# Editing a nanobody against a Limnobacter Hpt domain

Our target is an Hpt domain-containing protein from Limnobacter.

Target sequence: MLYDPTEALTRIDNDLELLKMLIGVYLNERETYAHRLTKAYSAADWVELGNAAHNVKGASATIGLEMVREIAETLEKTCRTAPNVPSDKDIQSFQFLYEKLMDRLKQCESAMNQWLSGH

Starting nanobody, numbered sequentially along the chain: QVQLVESGGGLVQAGGSLRLSCAASGYIEDIRIMGWFRQAPGKEREGVAAMSLVSGGTLYADSVKGRFTISRDKGKNTVYLQMDSLKPEDTATYYCAAVSERGDREQQAHWGQGTQVTVSS

Co-folded model of the target and the binder:
Amino acid sequence: MLYDPTEALTRIDNDLELLKMLIGVYLNERETYAHRLTKAYSAADWVELGNAAHNVKGASATIGLEMVREIAETLEKTCRTAPNVPSDKDIQSFQFLYEKLMDRLKQCESAMNQWLSGH
Amino acid sequence: QVQLVESGGGLVQAGGSLRLSCAASGYIEDIRIMGWFRQAPGKEREGVAAMSLVSGGTLYADSVKGRFTISRDKGKNTVYLQMDSLKPEDTATYYCAAVSERGDREQQAHWGQGTQVTVSS
Repeated sequence: MLYDPTEALTRIDNDLELLKMLIGVYLNERETYAHRLTKAYSAADWVELGNAAHNVKGASATIGLEMVREIAETLEKTCRTAPNVPSDKDIQSFQFLYEKLMDRLKQCESAMNQWLSGH
Repeated sequence: QVQLVESGGGLVQAGGSLRLSCAASGYIEDIRIMGWFRQAPGKEREGVAAMSLVSGGTLYADSVKGRFTISRDKGKNTVYLQMDSLKPEDTATYYCAAVSERGDREQQAHWGQGTQVTVSS
């Protein structure tokens, strides 16, 4: 899985040292993101799951972490467009996207560390 | 529009302590991260410490771990850098930085004017 923060750098005037700090903060917060997602999912709190995904989307966008941002966005939208009483198909979608997002959160550390080592 | 004002710099002998403050004003609701950078004459600016205002998570440069502590004032967007066991190599202009987020891919970086820290041997 590739990490390419080129676009994110342009948004902060190509400030490499600032980006490195932002990546470090993200890596330290990753377990917090995962905990909030898991808590919401385990409680079947689909509104909160969407809110947790929204937070991950924003944090991931800040550092250009597209592999996480895109799944977080999809989960957020899926939770927010579902009926108040979701169908079995809706819940299967929540589960699939939640599991994918959790996996991407796990995988992103090596990609970001590899980028850090080469810059 | 975010404004950052640093204070607390000065002259101190090696082994001493200083506490820097960075007060944020303006559209502060969108600030997610605040931190400290420093730049010594003839050197590139380097990150010192950062804090997520969302989670409270912190990050420190290896050169300052165990000596510097970043913290914040509850209810205010003010962060502090407590600098203990100061060394001459900590001499630099210290800059506060904040990163705000208004939406997807609408991040902005904000910088203070800097405050001088001079550590004499």

Every structure we discuss, and every gain, loss or tie in binding, is a computational estimate rather than a measurement.

## Step 1: T58S and V99D

If we make T58S in CDR2 and V99D in CDR3, binding is likely to be far poorer, so we keep the starting design. Serine preserves the backbone hydrogen bond to target N28. But where valine rests against target L18 and L22, aspartate keeps only L22. A charge beside two leucines is the likelier culprit, although the paired edits leave that open.

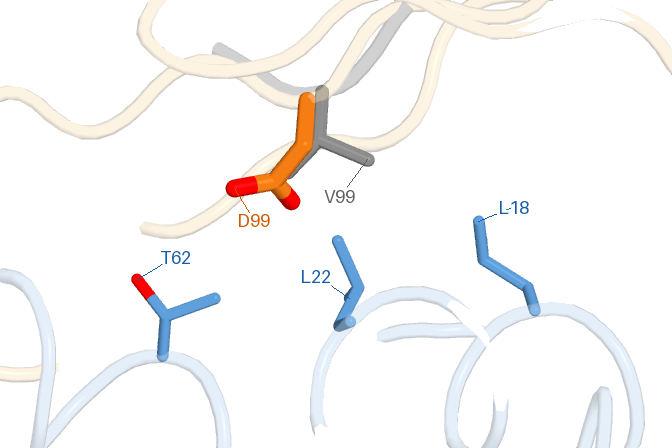
Binder edit V99D near target L18, L22 and T62, with the old side chain gray, the new one orange and target residues blue. Only one of the repeated predictions is pictured each time, with dashes for its possible hydrogen bonds; some don't hold up in repeat predictions, and the text doesn't count them.

## Step 2: L59F

The predicted consequence of L59F is preserved binding, and leucine stays. Either side chain at this CDR2 position covers target M21, G24 and V25. The ring apparently fits without adding an advantage, and elsewhere binder R32 loses its hydrogen bond to target N55.

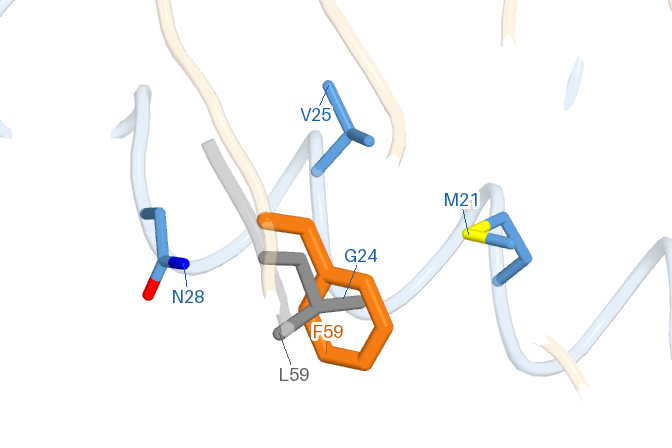
Binder edit L59F with target M21, G24, V25 and N28.

## Step 3: V54T

As for V54T, the modelled binder ends up binding about as well as before, and we leave it out. This CDR2 valine only grazes target N55, and threonine grazes N55 and E29. With so little contact, a new hydroxyl probably has little to work with.

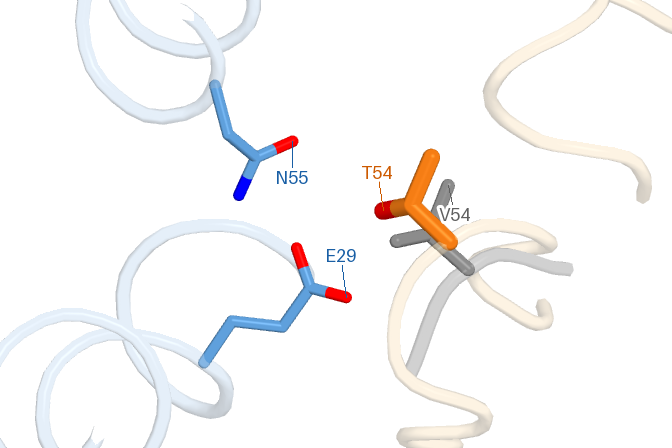
Binder edit V54T with target E29 and N55.

## Step 4: R105Y and Q107L

If we make R105Y and Q107L in CDR3, we can expect far weaker binding, so neither is kept. Arginine forms salt bridges with target E7 and E66, while tyrosine offers a backbone hydrogen bond to target R11 and contact with A61. Leucine trades glutamine's hydrogen bonds to target R11 and T62 for packing against R11, I12 and T62. Binder D104 also loses its salt bridge to target R69. Losing charge pairs may be costly, but we cannot blame either edit alone.

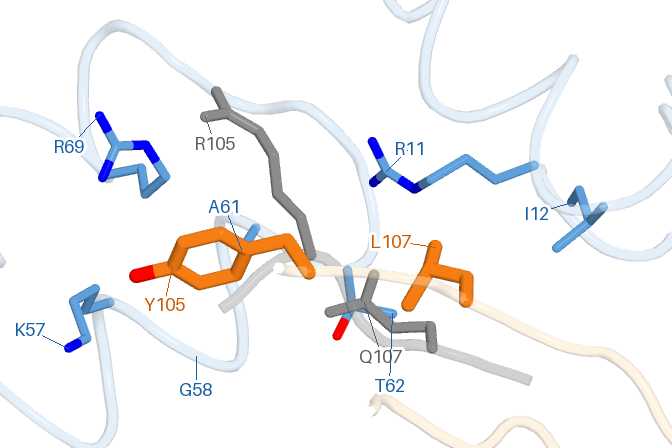
Binder edits R105Y and Q107L with target R11, I12, K57, G58, A61, T62 and R69.

## Step 5: I33V and S55T

Together, I33V and S55T bring a predicted strengthening of binding, and this becomes the best design so far. In CDR1, the smaller valine still reaches target L22 and V25. In CDR2, threonine keeps serine's hydrogen bond to target E29 and adds packing against target T32. Binder R32 also picks up target A59, and binder A109 meets target I12. The fit seems snugger, and the credit belongs to the pair.

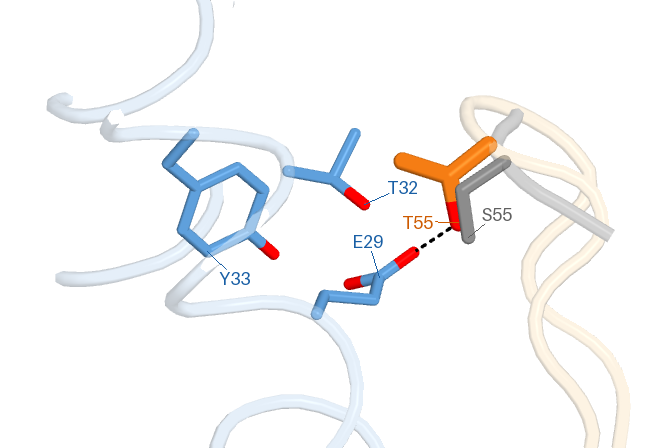
Binder edit S55T with target E29, T32 and Y33.

## Step 6: V99T

With V99T, the binder ends up binding worse in the model, so valine stays. Threonine has nearly the same shape and still touches target L18 and L22. The likely cost is chemical: a hydroxyl replaces a methyl group, and leucine side chains cannot hydrogen-bond to it.

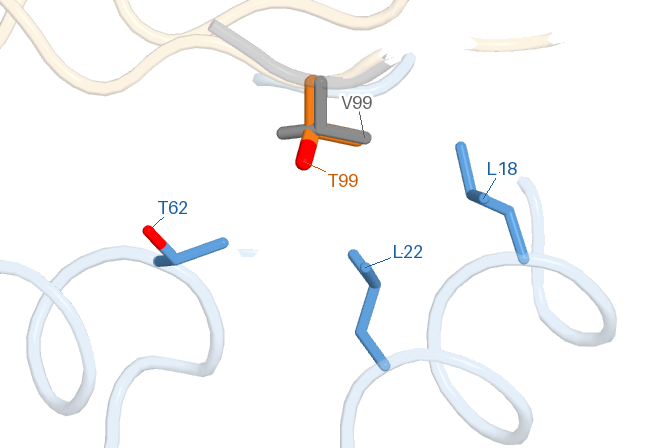
Binder edit V99T with target L18, L22 and T62.

## Step 7: Q107I

If we make Q107I, binding is likely to be better, and we carry it forward. In the best design so far, glutamine hydrogen-bonds to target R11 and leans on T62. Isoleucine gives up that bond and nestles against R11, A61 and T62, while binder E101 also reaches target T62. Nonpolar packing seems to suit this site, since the gain comes even as binder D104 loses its salt bridge to target R69.

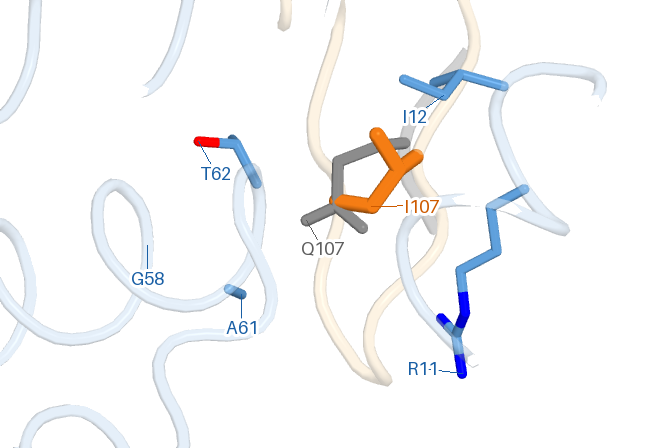
Binder edit Q107I with target R11, I12, G58, A61 and T62.

## Step 8: I107M

The computed consequence of I107M is greatly weakened binding, and we stay with isoleucine. Methionine keeps target R11 and T62 but leaves A61 for A8 and I12. Meanwhile, binder E101 loses target G58 and T62. So being hydrophobic is not enough here; a compact, branched shape may hold CDR3 in place better than a long, flexible one.

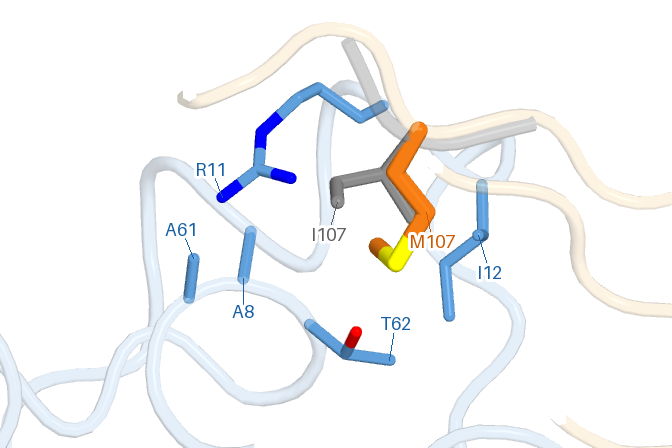
Binder edit I107M with target A8, R11, I12, A61 and T62.

## Step 9: R32K and R105G

As for R32K with R105G, the binder is predicted to bind far worse, and we drop both. In CDR1, R32 hydrogen-bonds to target N55 and lies against G58 and A59, whereas lysine finds no lasting contact. Glycine at 105 gives up the salt bridge to target E66 and the packing on R69, and hardly reaches R11. Two attachment points fade at once, so we cannot divide the cost.

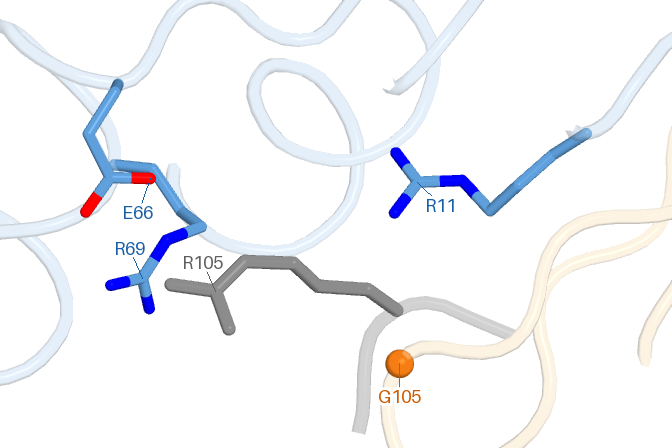
Binder edit R105G with target R11, E66 and R69.

## Step 10: S52L

If we make S52L in CDR2, binding is likely to be much poorer, so serine remains. Its hydroxyl hydrogen-bonds to target E29, while leucine can only press against E29 and Y33. Binder R32 and V33 lose contacts too. We can infer that the bulkier side chain both deprives an acid of its partner and disturbs CDR1.

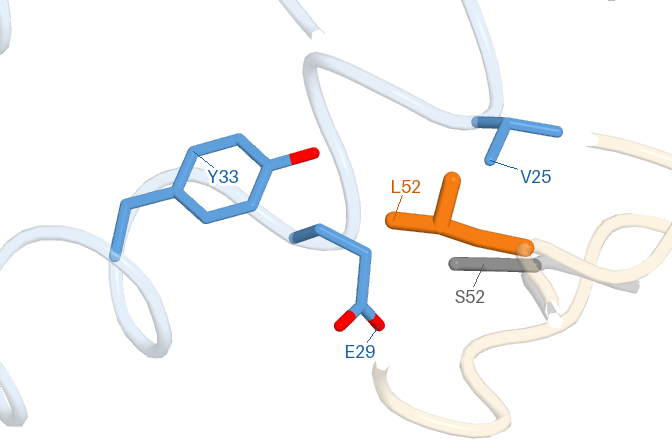
Binder edit S52L with target V25, E29 and Y33.

## Step 11: R32M

The expected consequence of R32M is essentially unchanged binding, and we keep arginine. Methionine loses the hydrogen bonds to target N55 but retains G58 and A59 and adds T62. This suggests that packing can stand in for those bonds, and that a positive charge is not required here.

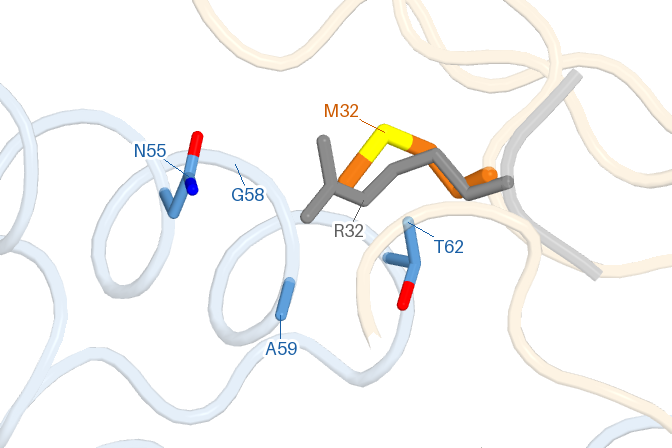
Binder edit R32M with target N55, G58, A59 and T62.

## Step 12: E101L

With E101L, the modelled binder holds on about as well as before, and the edit is set aside. Glutamate and leucine at this CDR3 position both lie against target G58, A61 and T62. The glutamate has no salt bridge to lose, so it probably serves mainly to cover surface.

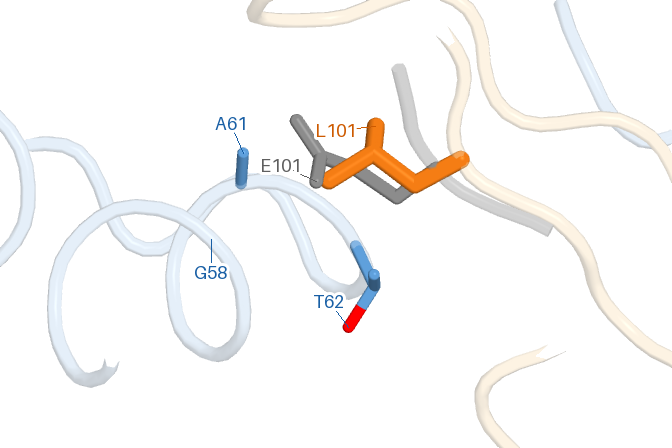
Binder edit E101L with target G58, A61 and T62.

## Step 13: V99T

If we make V99T now, with I107 present, binding is likely to be far poorer, and valine stays again. The contacts with target L18 and L22 persist, but binder T55 loses its hydrogen bond to target E29, binder L59 loses target V25, and binder I107 shifts from target A61 to I12. A polar group at this hydrophobic patch may unsettle the wider interface.

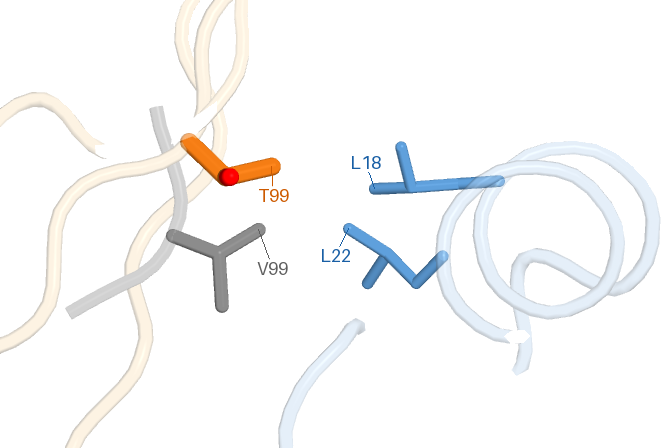
Binder edit V99T with target L18 and L22.

## Step 14: G57A

The predicted consequence of G57A is stronger binding, giving us a new best design so far. This CDR2 glycine has no consistent contact, while alanine fits against target N28 and E29. Binder T55 also gains target Y33, and binder L59 gains target M21. The added methyl plausibly fills a small gap and may steady the loop.

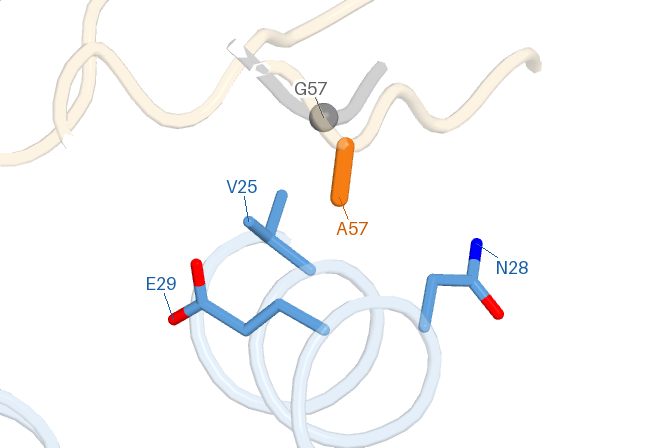
Binder edit G57A with target V25, N28 and E29.

## Step 15: D104N

As for D104N, the binder is expected to bind about as well as before, so aspartate stays. In this design, either CDR3 residue merely brushes target R11. The earlier salt bridge to target R69 is already gone, which may be why removing the charge matters little.

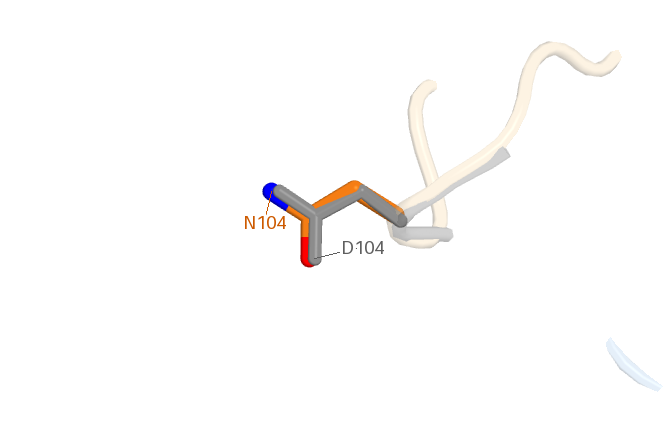
Close-up of binder edit D104N, with no target residue near enough to be drawn.

## Step 16: V54Y

If we make V54Y, binding is likely to be comparable, and we keep valine. Tyrosine turns a glancing touch on target N55 into packing against N55 and A59. The contacts do not explain why that brings no gain.

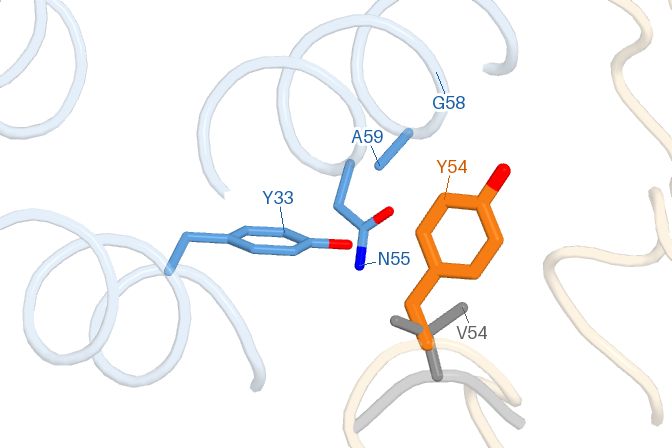
Binder edit V54Y with target Y33, N55, G58 and A59.

## What this target wants

The best design overall comes from step 14 and carries I33V, S55T, G57A and Q107I. It is predicted to bind far better than the start, with a confidently modelled interface.

Final sequence: QVQLVESGGGLVQAGGSLRLSCAASGYIEDIRVMGWFRQAPGKEREGVAAMSLVTGATLYADSVKGRFTISRDKGKNTVYLQMDSLKPEDTATYYCAAVSERGDREIQAHWGQGTQVTVSS

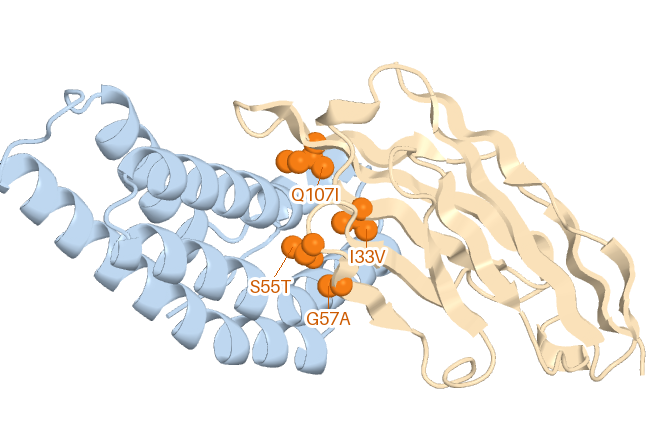
The final complex, with the target pale blue, the binder pale orange and side chains that differ from the start as orange spheres.

The predictions favor nonpolar cover over target L18, M21, L22 and V25, supplied by binder V33, F37, A50, L59 and V99. Keep 99 hydrophobic, since even threonine is disfavored.

Around target N28 and E29, they favor small side chains: hydroxyls at binder 52 and 55 to hydrogen-bond with E29, and alanine at 57. Binder T58 adds a backbone hydrogen bond to N28. Avoid leucine at 52.

Against target R11, A61 and T62, they favor isoleucine at binder 107 over glutamine or methionine. Binder R45 pairs with target D15, and binder R105 with target E66. Keeping R105 is prudent, although it is only ever replaced alongside another edit.

Binder 32 and 101 seem to need side chains that can lie across the target helix around G58, charged or not. Positions 54, 59 and 104 tolerate the alternatives tried, with no predicted gain.